User: What chemical problem does a nanobody face at this site on RsfS, the ribosomal silencing factor from Acidobacteriota?

Advisor: The site mixes oily side chains with charged ones, mostly acidic. A binder has to cover the oily patches while leaving each charge a partner or access to water. Every structure here, and every gain, loss or tie, is a computed estimate rather than a measurement.

User: The target is: MENVDLFVNTVINAAEDKKAENIEVLKVSDLTTIADFFVIMTGNSKVQNQAIADAIVEKAGKKGLFSVEGYDLAEWILLDYGSVIVHIFTPEKREFYDLESLWADAEKILKRDEN

The starting nanobody is: QVQLQESGGGLVQAGESLRLSCAASGGISGIHKLGWFRQAPGKEREFVASIRYSDGSTYAMDFVKGRFTISRDNSKNTLYLQMNSLKPEDTAVYYCAALSPRNRDDPSGLVEYWGQGTQVTVSS

Predicted starting complex, target first:
């Protein structure tokens, strides 16, 4: 079992503690060299998205965090941990960005509906 | 660079119909999503409807479902929003938007492109 799997679980647990919804993990390592996994989730407000991002960074640490994008507007927050990219959307931005269809060939490792 | 230009806005009475157009140019074959947003005075901009460029699948928000239809022409250069049974609450500036990769495989590489907007005013 790779350390990246433990890292993804840490991200998921932190996000769930802040009530992130519809958490989906896409394995993209066979499709791109950018990352091994995308972790995609939804918060129901900009403030909740910021809280989700903060919780992930607290639990997963700042070590290995290359960048944070979109935190202030918080309709789409990106946490770049290198091998794992975390995407935190409002519901409308998730529908418009539609990353799941863009990466439709990716293996879906985990999908958690709300709660 | 994708460039978007809306047209077709205007003043109409409640119950009437209006069709908005959005002409897209520059790199359009790389577009992932096209959509319509609107912003009423004093409100945040809100999503209305989208079309997936690759297969033409559409989505519309519940508040316009059954009244608004998003579509595109055969060349895929023009996005439409057919707005039927218009209500005063539909009064807003309507924006065309596109998502397109700036750089392939970059997770931050999807870029939003926006038109300048077209005013729709629905009087009672």
């Amino acid at each position: 079992m790779e350390n990246v799997d433990l890292f993804v679980n840490t991200v998921i647990n932190a996000a769930e503690d802040k009530k992130a919804e519809n958490i989906e993990v896409l394995k993209v390592s066979d499709l791109t060299t950018i990352a091994d996994f995308f972790v995609i989730m939804t918060g129901n407000s900009k403030v909740q998205n910021q809280a989700i991002a903060d919780a992930i960074v607290e639990k997963a640490g700042k070590k290995g965090l290359f960048s944070v994008e979109g935190y202030d507007l918080a309709e789409w927050i990106l946490l770049d941990y290198g091998s794992v990219i975390v995407h935190i959307f409002t519901p409308e931005k998730r529908e418009f960005y539609d990353l799941e269809s863009l990466w439709a060939d990716a293996e879906k490792i985990l999908k958690r509906d709300e709660n | 660079q994708v460039q978007l230009q809306e047209s077709g806005g205007g003043l109409v009475q409640a119950g009437e119909s209006l069709r908005l157009s959005c002409a897209a140019s520059g790199g359009i074959s790389g577009i992932h999503k096209l959509g319509w947003f609107r912003q009423a005075p004093g409100k945040e901009r809100e999503f209305v409807a989208s079309i997936r460029y690759s297969d033409g699948s559409t989505y519309a928000m519940d508040f316009v479902k059954g009244r608004f239809t998003i579509s595109r022409d055969n060349s895929k250069n023009t996005l439409y929003l057919q707005m039927n049974s218009l209500k005063p609450e539909d009064t807003a500036v309507y924006y065309c938007a596109a998502l397109s990769p700036r750089n392939r495989d970059d997770p931050s590489g999807l870029v939003e492109y926006w038109g300048q907007g077209t005013q729709v005013t629905v009087s009672s």

Numbering runs sequentially along each chain, with no antibody scheme, and every swap is in the binder. How does Y59F with L99V change affinity? Binder Tyr59, in CDR2, rests against target Glu95, and binder Leu99, in CDR3, against target Phe96 and Tyr97.

Advisor: It probably raises it, so both swaps carry forward. Each new residue keeps the old partners, while binder Phe47 also reaches target Phe96 and binder Leu110 reaches target Leu99. Trimming the side chains may let their neighbors settle closer, though neither swap can be credited alone.

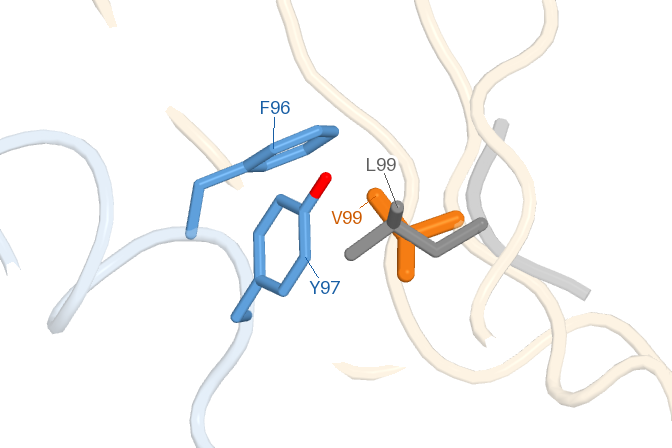
L99V beside target Phe96 and Tyr97, with the old side chain gray, the new one orange and target residues blue. Each close-up shows one of several predicted models, with close polar atoms joined by dashes; the description keeps to bonds found in a majority of the models.

User: Binder Arg52, in CDR2, forms a salt bridge with target Asp98 and a hydrogen bond with Ser101. Binder Val99 sits against target Phe96 and Tyr97. Would R52K with V99K beat the best design so far?

Advisor: Probably not; it would fall far short. No reliable binding arrangement emerges, so the new contacts are unknown. Placing lysine's charge in a snug aromatic site is a plausible cost.

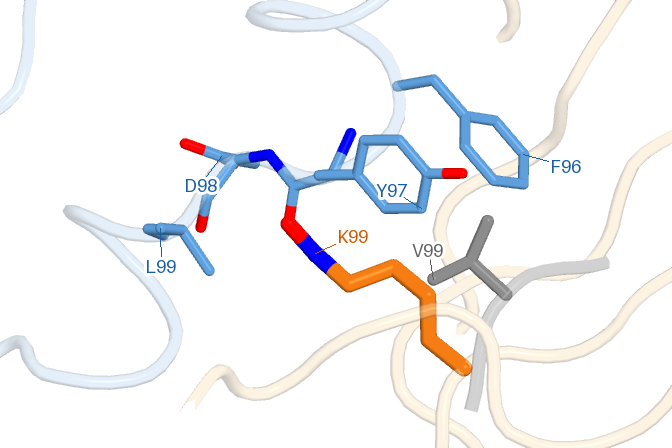
V99K with target Phe96, Tyr97, Asp98 and Leu99.

User: Should I expect A97Y with P107F to boost binding? In CDR3, Ala97 touches target Phe96 and Pro107 touches target Trp103.

Advisor: No, expect a steep decline. Binder Phe107 reaches a broad patch including target Ile34, Phe38 and Trp76. Binder Tyr97 still meets target Phe96, but binder Lys33 loses its packing and backbone hydrogen bond there. The added bulk may disturb that fit more than the new contacts can repay.

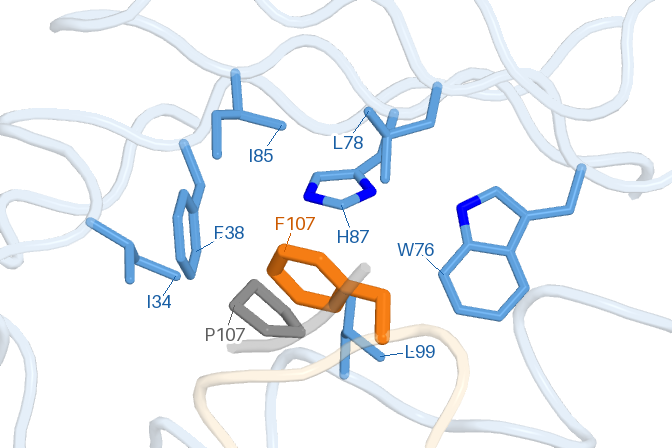
P107F with target Ile34, Phe38, Trp76, Leu78, Ile85, His87 and Leu99.

User: Evaluate K33R with A98P. Binder Lys33, in CDR1, hydrogen-bonds to the backbone of target Glu95 and Phe96 and pairs with Asp98. Binder Ala98 only grazes target Phe96.

Advisor: A much worse binder, by prediction, with no trustworthy placement on the target. Arginine's broad tip may not fit where lysine's does, or proline may distort the strand leading into CDR3.

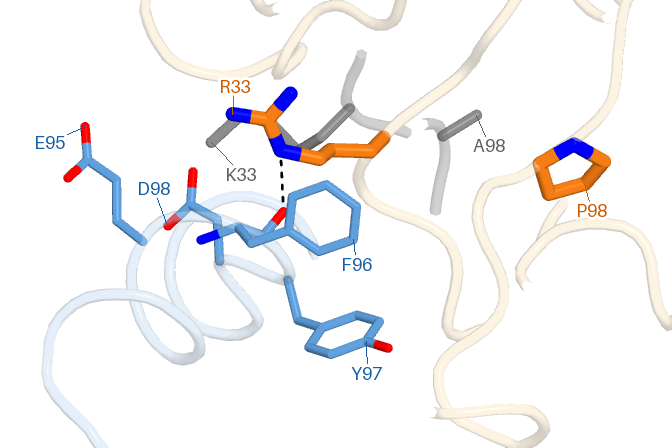
K33R and A98P with target Glu95, Phe96, Tyr97 and Asp98.

User: In CDR3, Pro101 brushes target Leu102 and Asp105 brushes target Thr32. Does P101H with D105M strengthen the binder's hold?

Advisor: No, predicted binding gets much weaker. Binder His101 packs against target Leu102, but binder Met105 finds no lasting partner, and binder Leu110 leaves target Leu99. Losing proline's stiffness may unsettle the loop.

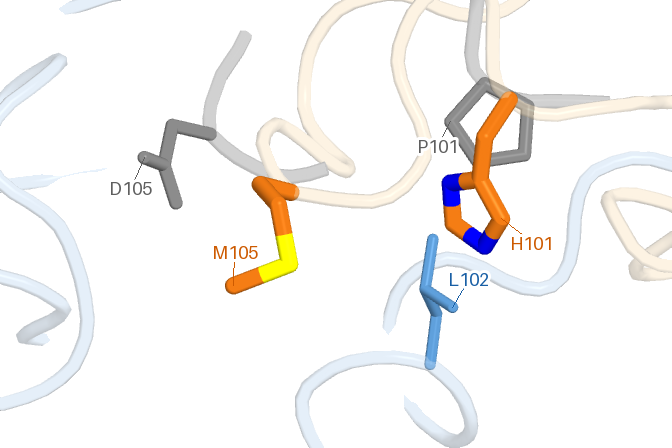
D105M and P101H with target Leu102, the old binder overlaid on the new pose.

User: How does A97E with D105Y change affinity? Again, binder Ala97 touches target Phe96, and binder Asp105 skims target Thr32.

Advisor: It probably lowers it sharply. Binder Glu97 stays against target Phe96, and binder Tyr105 only grazes target Ile34. A carboxylate pressed against an aromatic ring likely gives up water with little in return.

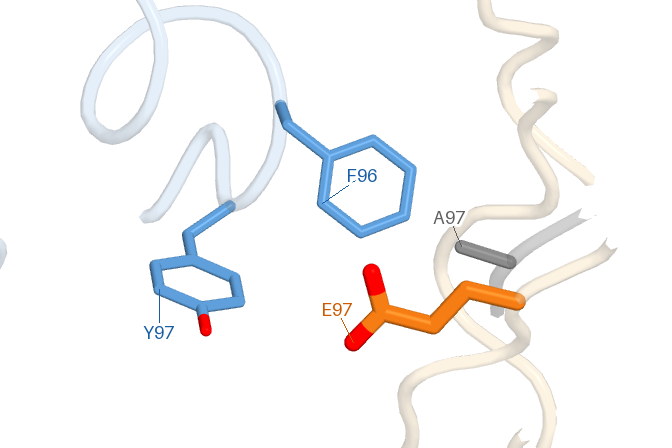
A97E with target Phe96 and Tyr97.

User: Binder His32, in CDR1, hydrogen-bonds to the backbone of target Tyr97 and Asp98 and lies against Ser101 and Leu102. Binder Ser50, in CDR2, touches target Phe96. If built, would H32S with S50K beat the best design so far?

Advisor: Probably not; it would trail badly, and its placement is uncertain. Serine may be too short for histidine's hydrogen bonds, and lysine too long and charged for the space beside target Phe96.

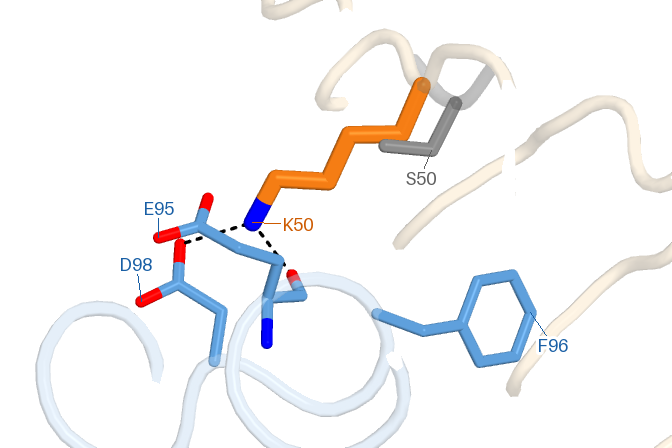
S50K with target Glu95, Phe96 and Asp98.

User: Should I expect a boost from S50H with E112D? Binder Ser50 borders target Phe96, while Glu112, in CDR3, pairs with target Lys93 and hydrogen-bonds to Tyr97.

Advisor: No, expect a large decline, with no dependable pose. Histidine could crowd target Phe96, and the shorter aspartate could struggle to reach glutamate's partners.

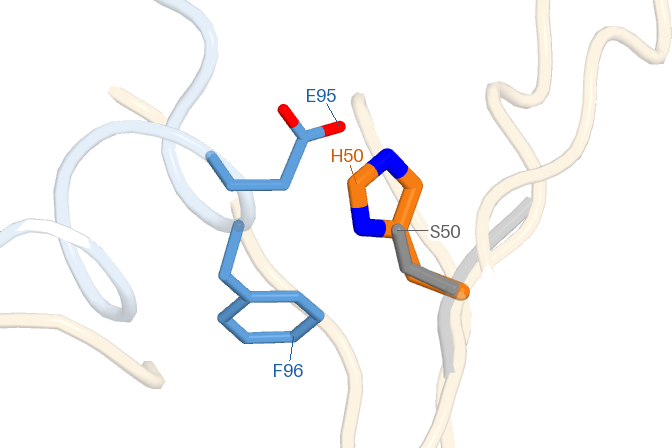
S50H with target Glu95 and Phe96, the variant overlaid on the earlier design's pose.

User: Evaluate F59W with L110D. Binder Phe59 rests on target Glu95, and Leu110, in CDR3, nestles against target Trp76, Tyr97 and Leu99.

Advisor: A far worse binder is predicted, and the complex is too uncertain to read contacts from. Aspartate would put a charge into an oily patch, though tryptophan's bulk may also contribute.

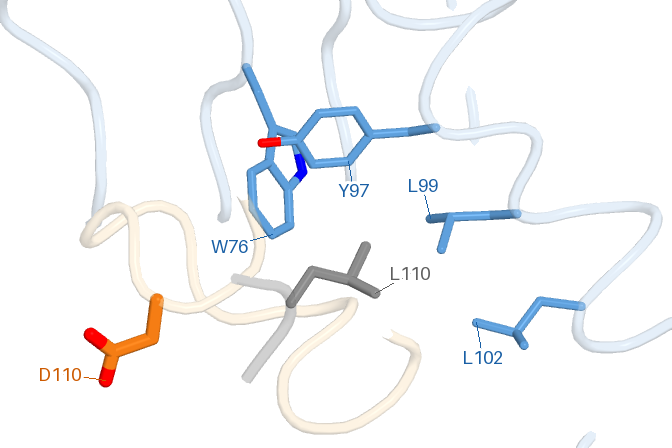
L110D with target Trp76, Tyr97, Leu99 and Leu102, the variant overlaid on the earlier design's pose.

User: Does A97I with P107L strengthen the hold? Binder Ala97 meets target Phe96, and binder Pro107 meets target Trp103.

Advisor: No, modelled binding weakens greatly. Both replacements keep those partners, and binder Glu44 comes near the like-charged target Glu75. The contacts explain little, but tyrosine, glutamate and isoleucine at binder position 97 all appear in losing pairs, suggesting limited room.

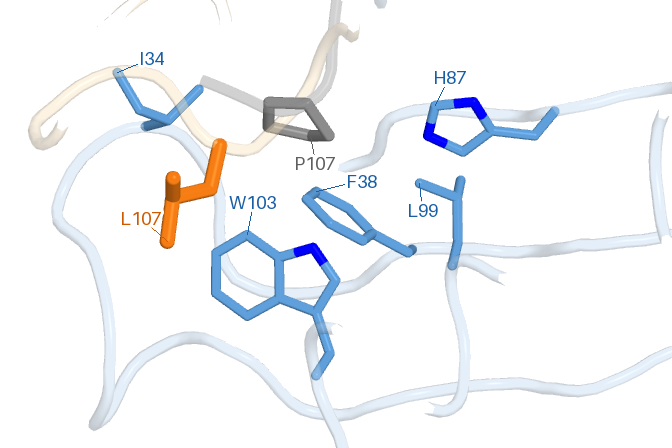
P107L with target Ile34, Phe38, His87, Leu99 and Trp103.

User: How does L34Y with L110E change affinity? Binder Leu34, in CDR1, grazes target Phe96, while binder Leu110 covers target Trp76, Tyr97 and Leu99.

Advisor: It probably lowers it a great deal. Binder Tyr34 makes only glancing contact, and Glu110 holds nothing steadily. Binder Ser50 and the hydrogen bond from Lys33 both let go of target Phe96. As with aspartate, an acid seems a poor substitute for leucine's oily surface.

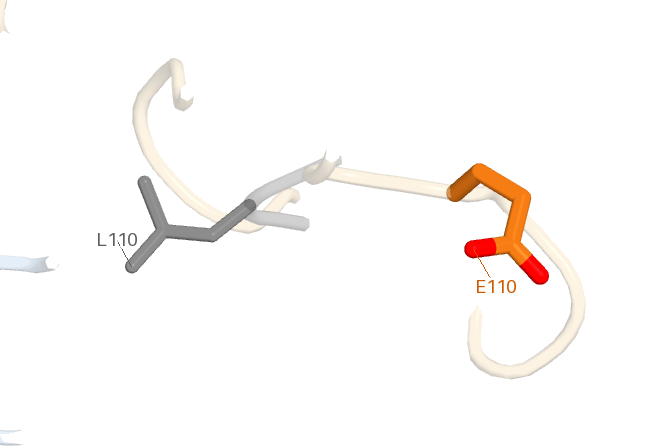
L110E, with the old binder overlaid on the new pose and no target residues drawn.

User: Would H32N with S50K outdo the best design so far? Binder His32 bonds to the backbone of target Tyr97 and Asp98, and binder Ser50 touches target Phe96.

Advisor: Probably not; it would fall well behind, without a credible pose. Asparagine can form hydrogen bonds but lacks histidine's ring. Since S50K is present again, the loss cannot be pinned on binder position 32.

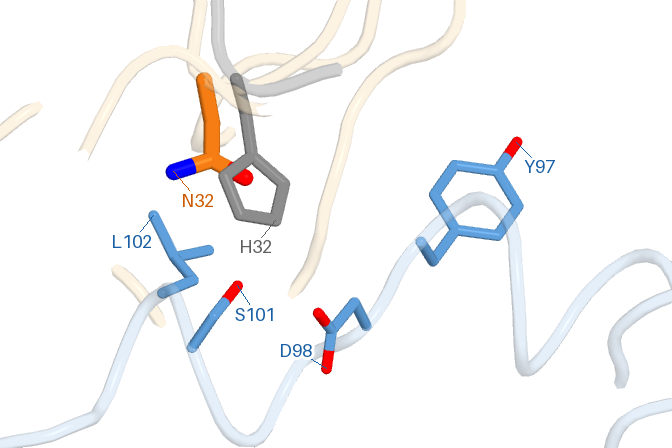
H32N with target Tyr97, Asp98, Ser101 and Leu102.

User: Should I expect L34R with R52K to boost binding? Binder Leu34 skims target Phe96, and binder Arg52 engages target Asp98 and Ser101.

Advisor: No, expect a large drop. Binder Lys52 preserves arginine's interactions and Arg34 still only skims target Phe96, although binder Lys33 stops packing against target Asp98. That hardly explains the drop. Position 34 usually faces a nanobody's core, so a charge there may disturb the fold.

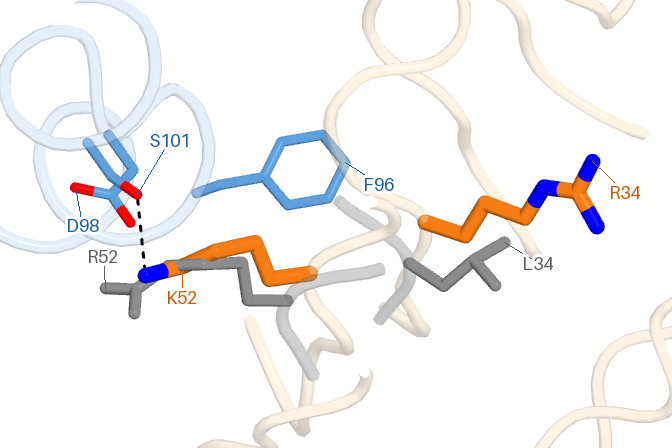
R52K and L34R with target Phe96, Asp98 and Ser101.

User: Evaluate D105Y with D106S. In CDR3, Asp105 brushes target Thr32 and Asp106 lies against target Ile34.

Advisor: A better binder, by prediction, and both swaps carry forward. Binder Tyr105 packs against target Ile34 and Phe38, while Ser106 lightly touches target Glu69, Trp76 and Leu78. Binder Pro107 leaves target Trp103, suggesting a shifted loop. Shedding two acids plausibly suits this oily, partly acidic surface. D105Y also appears in the losing pair with A97E, so its company evidently matters.

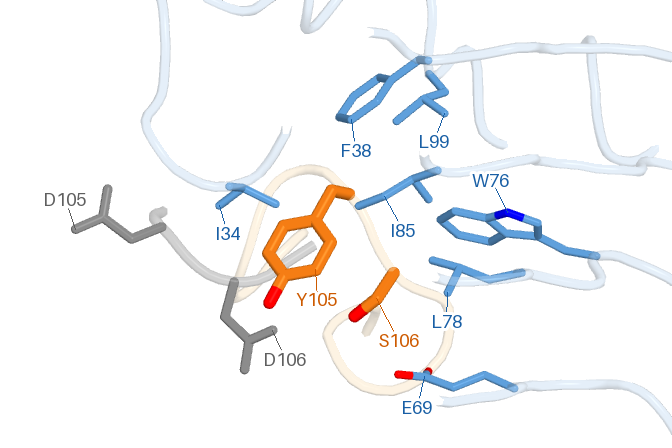
D105Y and D106S with target Ile34, Phe38, Glu69, Trp76, Leu78, Ile85 and Leu99, the old binder overlaid on the new pose.

User: Does F59Y with S100D strengthen the hold? Binder Phe59 leans on target Glu95, and Ser100, in CDR3, has no lasting target contact.

Advisor: No, predicted binding stays roughly where it was, and neither swap is kept. Binder Tyr59 leans on the same glutamate, and Asp100 has no steady partner. The hydroxyl and the acid seem to matter little here, unless their effects cancel.

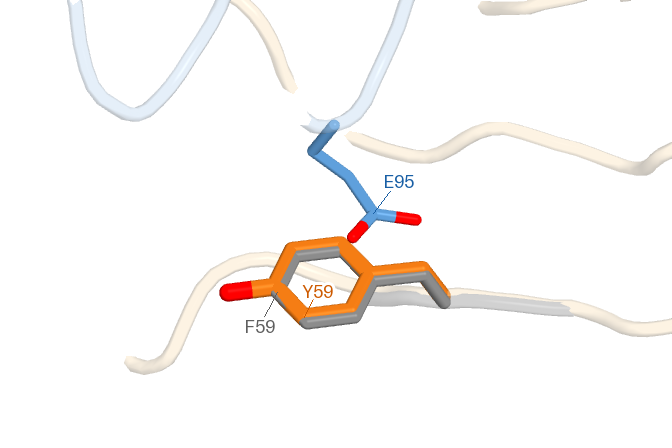
F59Y with target Glu95.

User: How does R104Y with Y105I change affinity? In CDR3, Arg104 hydrogen-bonds with target Leu102 and Trp103 and rests on the latter, while Tyr105 covers target Ile34 and Phe38.

Advisor: It probably lowers it. Binder Tyr104 bonds to the backbone of target Tyr97 and packs against it, Leu99 and Leu102. Binder Ile105 keeps tyrosine's partners and adds target Trp103. These plentiful contacts leave the decline unexplained.

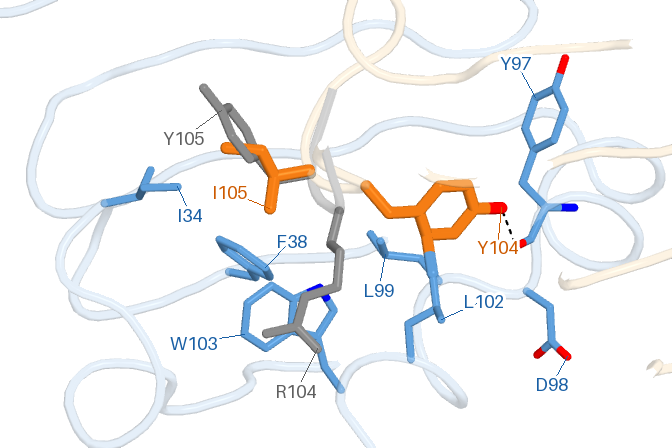
R104Y and Y105I with target Ile34, Phe38, Tyr97, Asp98, Leu99, Leu102 and Trp103.

User: Binder His32 bonds to the backbone of target Tyr97 and Asp98, and Ser108, in CDR3, bonds to target Glu69 through backbone and side chain. Would H32M with S108E beat the best design so far?

Advisor: Probably not; it would fall far short, with no convincing pose. Methionine cannot reproduce histidine's hydrogen bonds, and glutamate would face another acid. Either could be responsible.

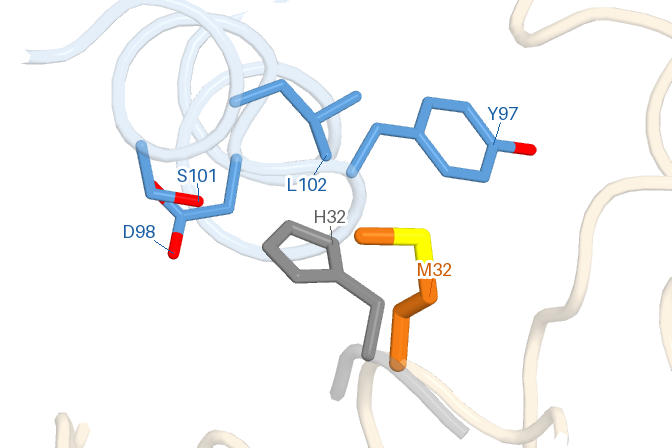
H32M with target Tyr97, Asp98, Ser101 and Leu102.

User: Should I expect V99F with S108R to boost binding? Binder Val99 touches target Phe96 and Tyr97, and binder Ser108 hydrogen-bonds to target Glu69.

Advisor: No, expect a marked decline. Binder Phe99 retains only target Phe96, which binder Ala97 no longer touches. Binder Arg108 keeps the backbone bond to target Glu69 but forms no salt bridge. Both replacements may be too bulky.

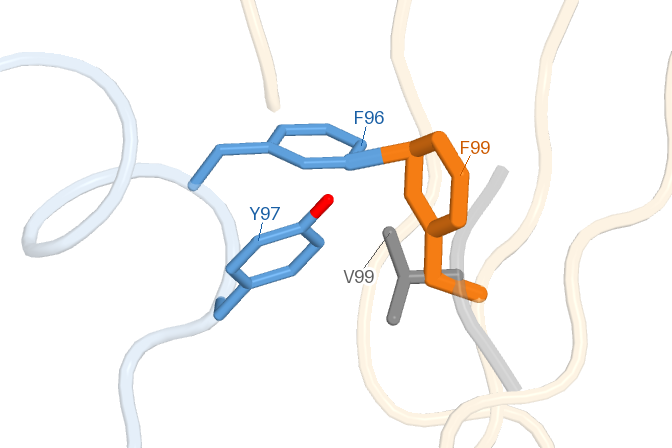
V99F with target Phe96 and Tyr97.

User: Evaluate S100D with N103P. Neither Ser100 nor Asn103, both in CDR3, touches the target steadily.

Advisor: A better binder is predicted, and both swaps are kept. Binder Asp100 still has no steady partner, and Pro103 just brushes target Ile34. Nearby, binder Pro101 gains target Leu99, and binder Arg102 and Tyr105 gain target Leu102, although binder Arg104 releases target Trp103. Proline may brace the loop in a useful shape. The earlier tie involving S100D hints at this, but neither swap is isolated.

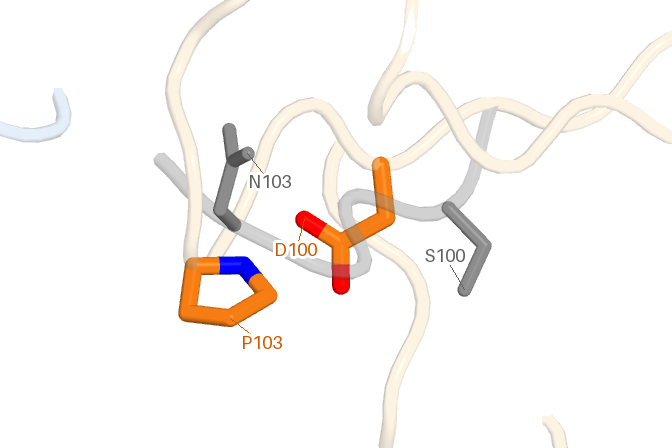
N103P and S100D, with no target residues drawn.

User: Which design comes out best overall, and what does this target want?

Advisor: That last one, carrying Y59F, L99V, S100D, N103P, D105Y and D106S. It has a confidently modelled interface and is predicted to bind far better than the start.

Its sequence is: QVQLQESGGGLVQAGESLRLSCAASGGISGIHKLGWFRQAPGKEREFVASIRYSDGSTFAMDFVKGRFTISRDNSKNTLYLQMNSLKPEDTAVYYCAAVDPRPRYSPSGLVEYWGQGTQVTVSS

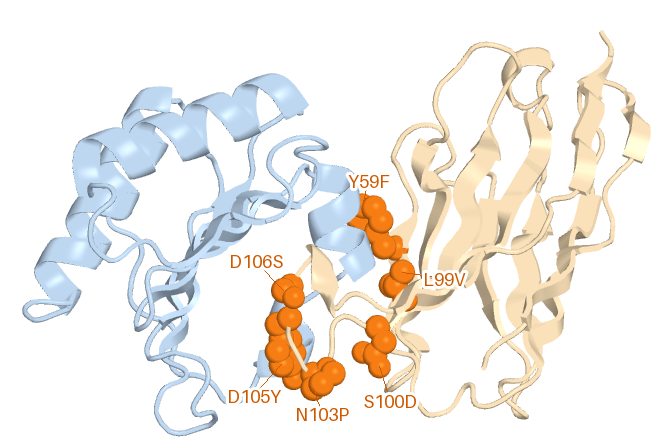
The whole final complex, with the target pale blue, the binder pale orange and side chains that differ from the start as orange spheres.

The predictions favor a close fit around the target's helical Phe96 and Tyr97. On the binder, that means small residues at 50 and 97, valine at 99, and the framework rings Phe37 and Phe47. They also favor keeping the polar partners: binder His32 and Lys33 for the target backbone, binder Lys33 and Arg52 for target Asp98, and binder Ser108 for target Glu69.

In CDR3, they favor oily surfaces and a braced loop: Tyr105 against target Ile34, Leu99, Leu102 and Trp103, Pro107 and Leu110 against target Trp76, and prolines at binder positions 101 and 103.

Because the swaps come in pairs, each preference is an inference. Still, the predictions argue against bulk or charge around target Phe96, acids at binder position 110, disturbing binder Leu34, and trading a close fit for extra contacts.